# Editing a minibinder against signal recognition particle 19 kDa protein

The target was the signal recognition particle 19 kDa protein from Mesangiospermae.

Target sequence: MDGGGGDLRSTIKKWNVIYPVYLNSKKTVAEGRRIAASKACPDPTCIEIADCCSHLKIPYAIELDKAYPRDFFQVGRVRVQLKKDDGSPVNPAIKTKKQLMIQIAELVPKHHGRTKKQESAPSSSASGSSKNTKGGKKKK

Starting binder: QELSEEDLSDFRNVFITYIHQKGKGLSDEEIKELNLPIFEIFGDYDVFKRFVDENIEEFLKLSYEEKKKEMRRLYLEYKEKYLNQ

Structure prediction before any mutation:
Amino acid sequence: MDGGGGDLRSTIKKWNVIYPVYLNSKKTVAEGRRIAASKACPDPTCIEIADCCSHLKIPYAIELDKAYPRDFFQVGRVRVQLKKDDGSPVNPAIKTKKQLMIQIAELVPKHHGRTKKQESAPSSSASGSSKNTKGGKKKK
Amino acid sequence: QELSEEDLSDFRNVFITYIHQKGKGLSDEEIKELNLPIFEIFGDYDVFKRFVDENIEEFLKLSYEEKKKEMRRLYLEYKEKYLNQ
């Protein structure tokens, strides 16, 4: 009886977590980005990440920050299930968290809520993500 | 009777996740296939679903501060009707 009925809340708390900053091409790795800037997307939101998870058939939960943001849906994180109980991938094309984040970042600019303003894509907006301009040569 | 901030937070997150999936136009069957364990954290899915469906239209009209108060009220109502029995 008891062996199969674990606490759902504790099980779900072991799922992976994706914060929007992990995918954000406008953020540096020091600020929290976890994929290459060339594979990232500008200013993703939790709702957009959740939309992508739904499209990819990845179970998810939207988790708001403890402080309620002014836009109820904009701040937080998305908890996602990568593996079934038997350890196999929920989506066979997505075996790791990084693979999921890259696929989400590819989908976000194509999200119906993003219009032609996505045309800033001539990577010039992303080229500045490099910090080695280093403000500055004035050291020394 | 008792109000756990952790339970309120979890209820809120489940509530918001359901609203998001309904807003994307997923059918009940699609929601169950995708995410049933999430929506059964607070009891039977059909009970939870009906409760949220009855409240979603008015909830979405509320300002941010009103949504915060309303979520607490909704959780207490849900708990009283369906979790304390």

Every structure and outcome here came from computational prediction, not from measurement.

## 1. T17E and F59L

With T17E and F59L, the candidate ranked far lower than the starting design. Binder T17, in helix 1, had rested against target Y60 and A61 and hydrogen bonded to the I62 backbone, while binder F59, in helix 4, had no lasting target contact. The edited binder could not be placed reliably. Glutamate may have been too long and charged for that site, though neither edit was tested alone.

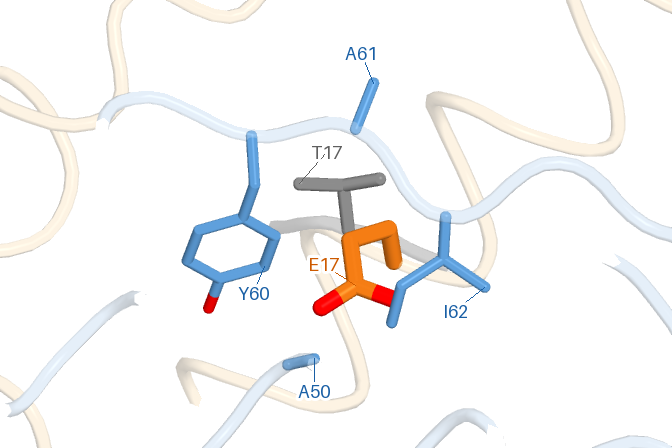
T17E overlaid on the earlier pose near target Y60, A61 and I62, with the old side chain gray, the new one orange and target residues blue. These views use one predicted model apiece and draw its polar contacts as dashes; only those that persist from model to model count as bonds in the text.

## 2. D10P and Y64H

D10P and Y64H were predicted to diminish binding greatly. Binder D10 had formed salt bridges with target R9 and K13. Binder Y64, in helix 5, had nestled among target Y68, P69, R70 and F72, hydrogen bonding to the backbone there. No dependable pose remained. Proline removed the negative charge and probably disturbed helix 1, while histidine offered a smaller ring.

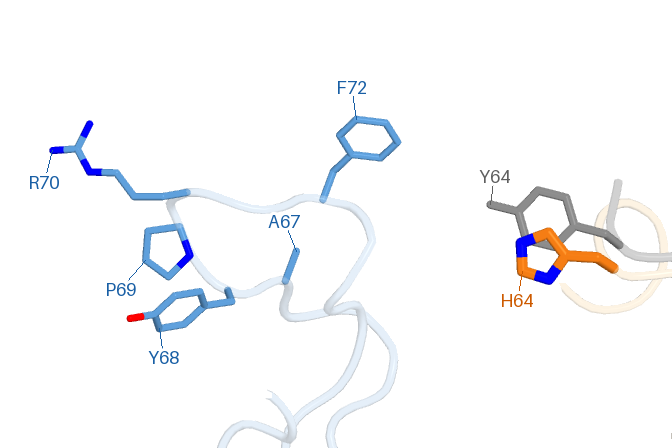
Y64H beside target Y68, P69, R70 and F72.

## 3. L34I and K68E

L34I and K68E left predicted affinity about the same, so the start remained the working design. In helix 2, binder residue 34 kept target S54 but traded K57, I58 and P59 for Y60. In helix 5, binder E68 only grazed target Y68, where the lysine had packed. New contacts, including a salt bridge from binder E33 to target K57, may have offset the losses.

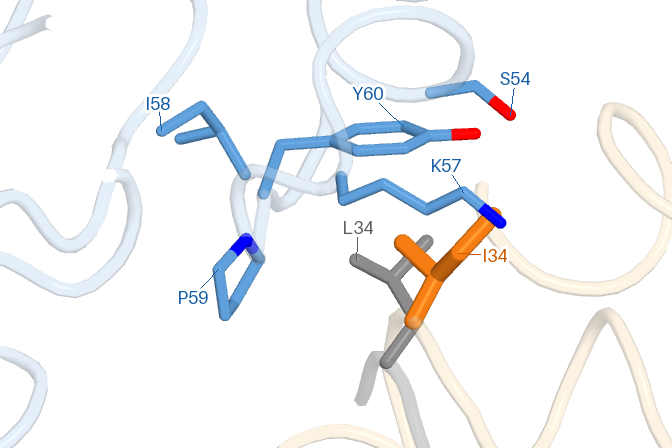
L34I among target S54, K57, I58, P59 and Y60.

## 4. T17V and E40D

Computed binding went down sharply with T17V and E40D. The binder's placement became uncertain. Binder E40, in helix 3, had only brushed target L8, making position 17 the likelier cause. Valine resembles threonine in shape but has no hydroxyl, which suggested that the hydrogen bond to the target I62 backbone mattered.

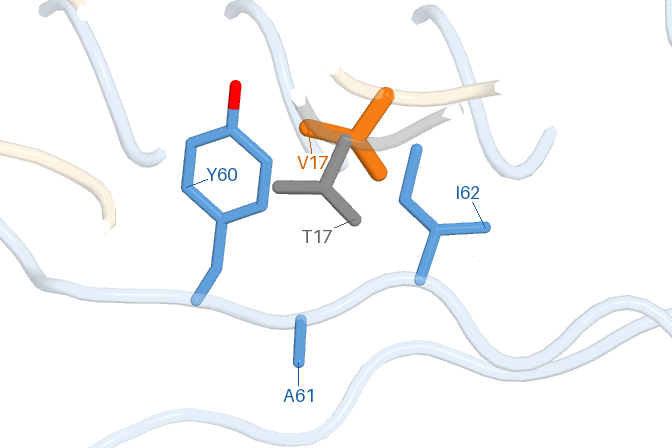
T17V next to target Y60, A61 and I62.

## 5. N13S and K67R

The candidate carrying N13S and K67R outperformed the start in silico and became the working design. Binder N13, in helix 1, had lain against target I62 and E63 and hydrogen bonded to the L64 backbone. Serine kept the E63 contact and bonded to the I62 backbone instead, while binder N35 gained contact with target P59.

Binder residue 67, in helix 5, made no persistent target contact in either form. The shorter serine plausibly fitted the target strand better, but the two edits arrived together.

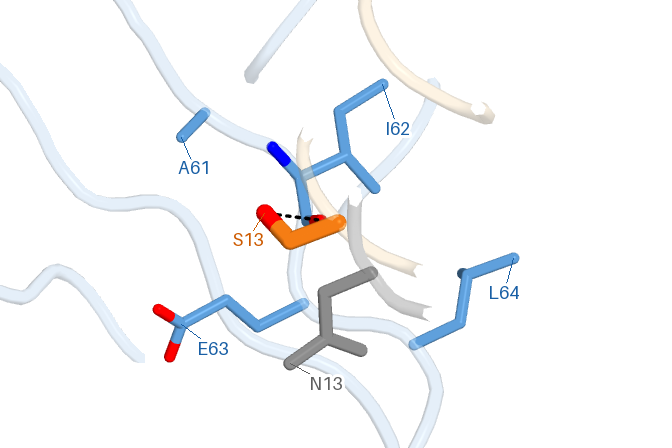
N13S alongside target I62, E63 and L64.

## 6. R12Y and T17L

Adding R12Y and T17L made predicted affinity much lower. In the working design, binder R12 in helix 1 formed a salt bridge with target D65. Tyrosine could not supply that charge, nor could leucine replace threonine's hydrogen bond to target I62. Either loss might explain why no convincing pose emerged.

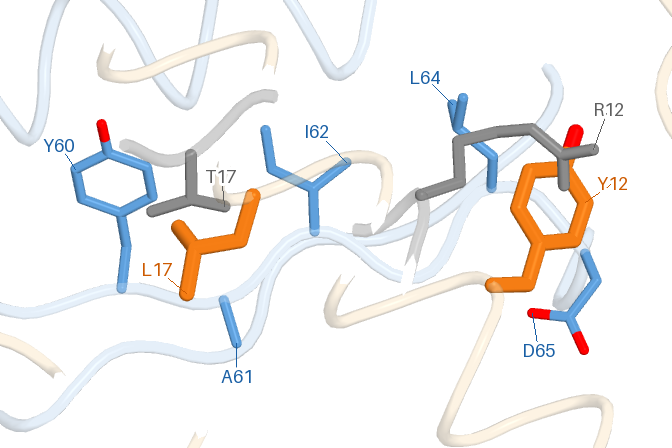
T17L and R12Y with target Y60, I62, L64 and D65.

## 7. L34F and P37N

L34F with P37N underperformed the working design in silico. The phenylalanine kept target K57 and P59 but exchanged I58 for Y60. In helix 3, the asparagine settled against target L8, which proline had only skimmed. The binder shifted, losing the hydrogen bond from its Q21 to target Y60 and the packing of its K24 against target D51. Those losses apparently outweighed the local gains.

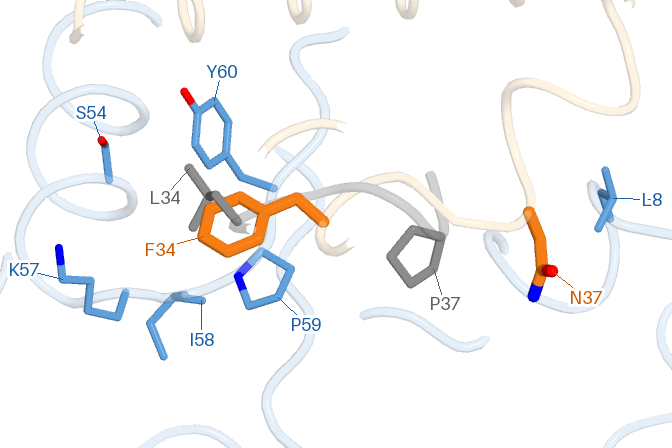
L34F and P37N near target L8, K57, I58, P59 and Y60.

## 8. N35L and I41M

The two loop edits N35L and I41M sent computed binding far down. Binder N35 had touched target P59 and hydrogen bonded to the Y60 backbone, and binder I41 had sat against target R9 and I12. In the altered pose, neither replacement held a contact, and binder L34 left target K57 and I58. Leucine's side chain cannot hydrogen bond, and flexible methionine may have fitted less snugly than isoleucine.

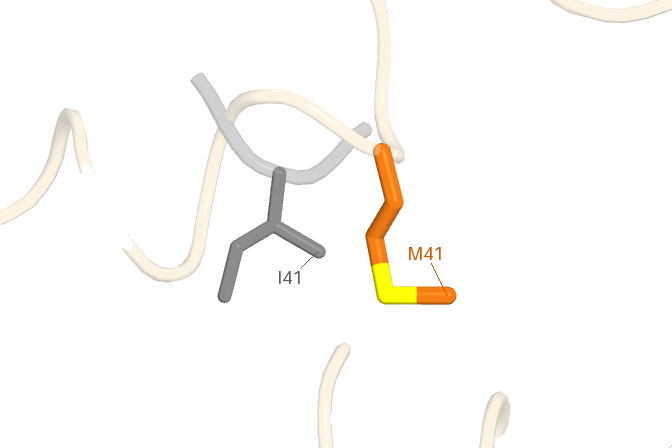
I41M with the old binder overlaid on the new pose and no target residue near enough to draw.

## 9. T17Y and H20V

T17Y and H20V together ranked far lower than the working design. Binder H20, a helical turn beyond T17, had contacted target A50, D51, Y60 and I62, hydrogen bonding to D51 and Y60. The candidate had no trustworthy pose. Valine could not make those bonds, and tyrosine was probably too bulky for threonine's place.

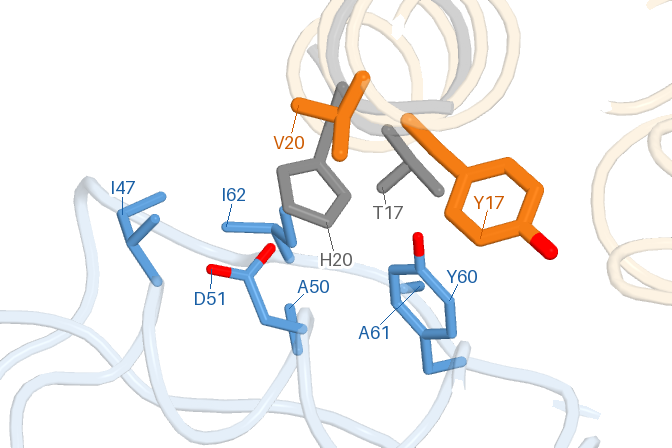
H20V and T17Y overlaid on the earlier pose near target A50, D51, Y60 and I62.

## 10. P37W and F42P

Predicted affinity was far lower after P37W and F42P. The tryptophan made fuller contact with target L8 and I12, but loop residue 42 lost its faint touch on target R9. The pose moved, separating binder I41 from target R9 and I12, and binder L34 from target I58. The large ring may have displaced its neighbours, or the new proline may have reshaped the loop.

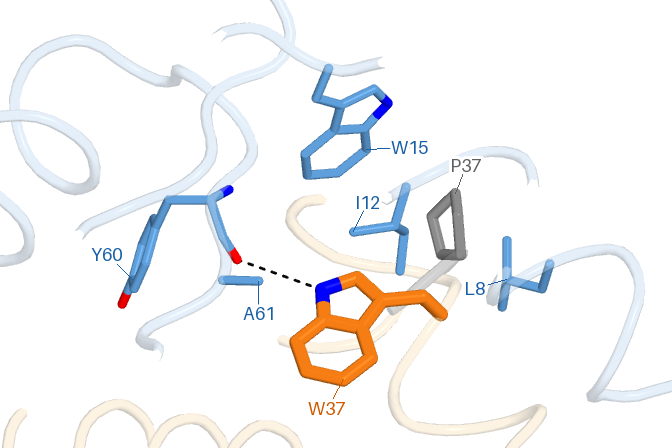
P37W near target L8, I12 and W15.

## 11. E6W and F42W

The E6W and F42W candidate underperformed by a wide margin in silico. Binder E6, in helix 1, had formed a salt bridge with target K13, whereas W6 merely grazed target R9. Binder W42 touched R9 as lightly as the phenylalanine had, and binder I38 lost target A61. Trading a charge pair for two largely unused hydrophobic rings was a likely cost.

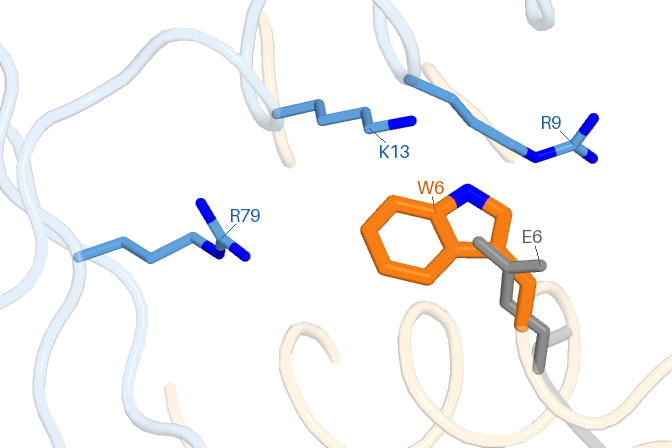
E6W beside target R9 and K13.

## 12. S13N and L34E

Computed binding went down with the reversion S13N plus L34E. The restored asparagine contacted target I62 and E63 but hydrogen bonded to D65 in place of the I62 backbone. Binder E34 formed a salt bridge with target K57, giving up leucine's packing against K57, I58 and P59. The new polar contacts seemingly did not repay those losses.

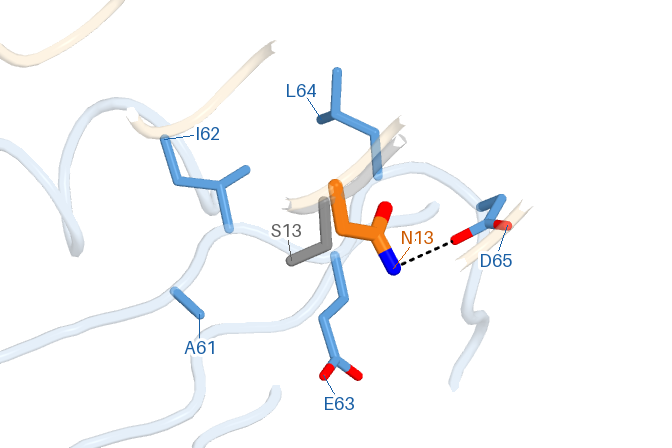
S13N alongside target I62, E63 and D65.

## 13. D7N and K24R

D7N and K24R, both in helix 1, were predicted to boost binding and joined N13S and K67R in the working design. Binder residue 7 went from a salt bridge to a hydrogen bond with target R9. Binder R24 kept lysine's salt bridge to target D51 without its packing, and binder L34 lost target P59. Arginine can pair well with a carboxylate, but these contacts did not explain the gain.

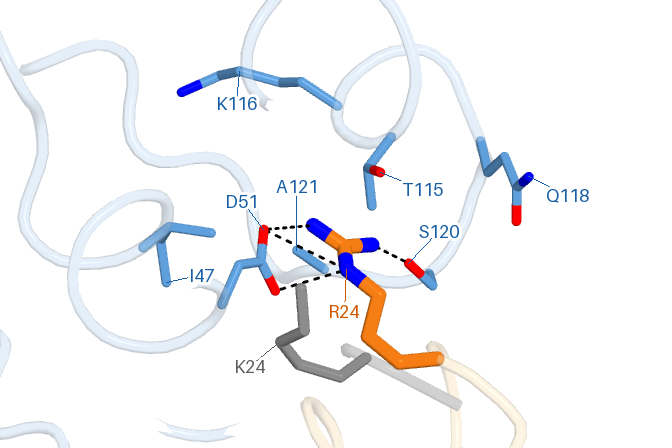
K24R near target I47 and D51.

## 14. I16K and N35Q

Against the updated working design, I16K with N35Q ranked much lower. Binder I16, in helix 1, had leaned on target I62 and L64, whereas lysine scarcely reached L64. Binder Q35 lost asparagine's bond to the target Y60 backbone, and the pose changed. A charge probably suited the hydrophobic patch poorly, and glutamine's extra carbon may have misplaced its amide.

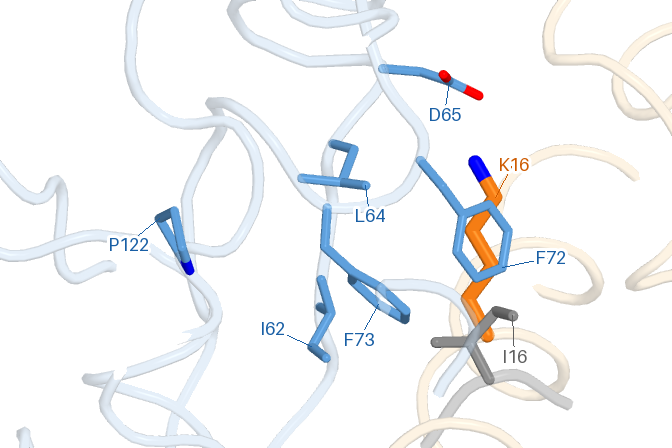
I16K near target I62, L64 and D65.

## 15. R24K and I41F

The reversion R24K, paired with I41F, was predicted to diminish binding substantially. The lysine still formed a salt bridge with target D51. The phenylalanine, however, met target L8 instead of R9 and I12 as the binder shifted. That pointed to a poor fit for the ring, although the reversion could also have contributed.

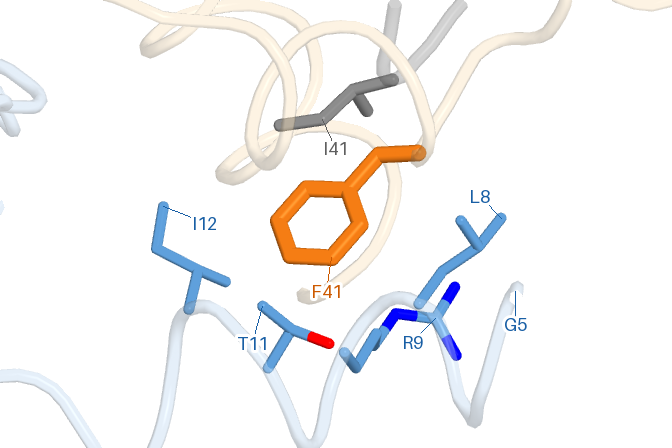
I41F beside target L8, R9 and I12.

## 16. R24T and N35V

With R24T and N35V, computed binding went down steeply. No reliable arrangement of the complex was found. Threonine could not form the salt bridge to target D51, and valine had no side-chain group to bond to the target Y60 backbone, so the binder probably lost both polar anchors.

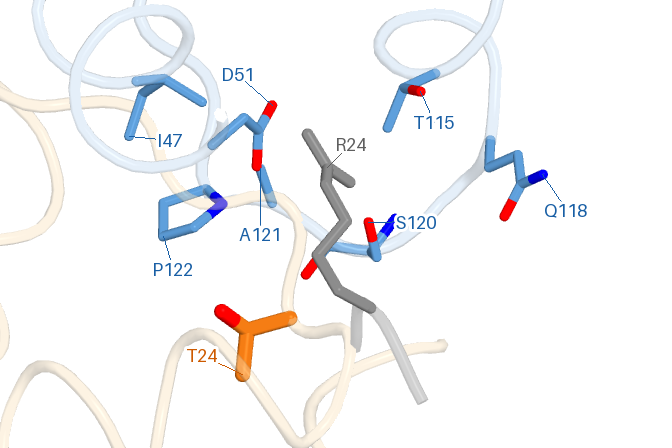
R24T overlaid on the earlier pose near target I47 and D51.

## 17. E6W and S9D

E6W and S9D gave lower predicted affinity than the working design. In helix 1, binder E6 had lightly touched target R9 and K13, and binder S9 had hydrogen bonded to target D65 and K66. Neither replacement kept a stable contact, and the new aspartate may have been repelled by D65. The shifted pose brought binder P37 against target W15 and Q81, but broke binder N35's bond to target Y60 and put binder E40 near the like-charged target D85.

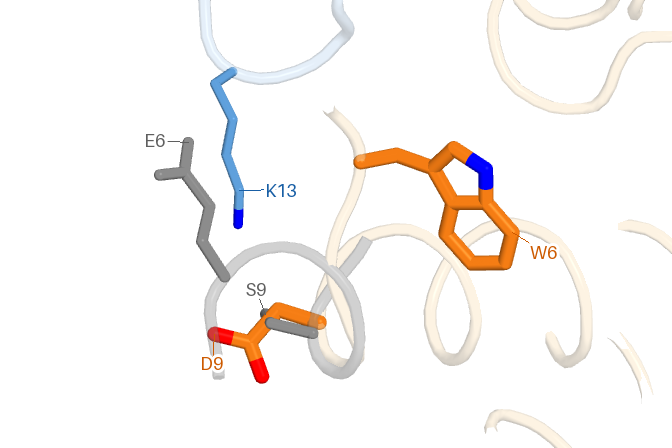
E6W and S9D with target K13, the old binder overlaid on the new pose.

## What this target wants from a binder

The best design was candidate 13, carrying D7N, N13S, K24R and K67R. It ranked higher than the start, and its interface was predicted with confidence.

Final binder: QELSEENLSDFRSVFITYIHQKGRGLSDEEIKELNLPIFEIFGDYDVFKRFVDENIEEFLKLSYEERKKEMRRLYLEYKEKYLNQ

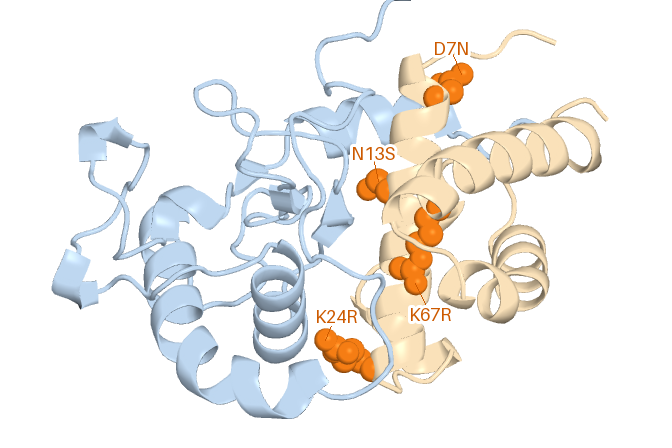
The final complex, with the target pale blue, the binder pale orange and side chains that differ from the start as orange spheres.

Because edits came in pairs, the preferences at individual positions are inferences. The predictions favored compact polar side chains along the target's strand backbone: binder S13 and T17 bonding to target I62, and binder N35 to target Y60. Every candidate that replaced T17 or N35 ranked far lower.

Around those bonds, they favored branched aliphatic side chains: binder I16 against target I62 and L64, binder L34 against target K57 and I58, and binder I41 against target R9 and I12. Isoleucine also appeared tolerated at 34. Binder I38, never edited, covered target I12 and W15.

The favored design also complemented the target's charges. Binder D10 faced target R9 and K13, binder R12 and the neutral S9 met target D65, and binder H20 and R24 engaged target D51.

The predictions argued against adding aromatic bulk at binder positions 6, 34, 37, 41 or 42, charge at 9, 16, 17 or 34, or proline at 10 or 42. A new local contact was a poor trade when the binder shifted away from established ones.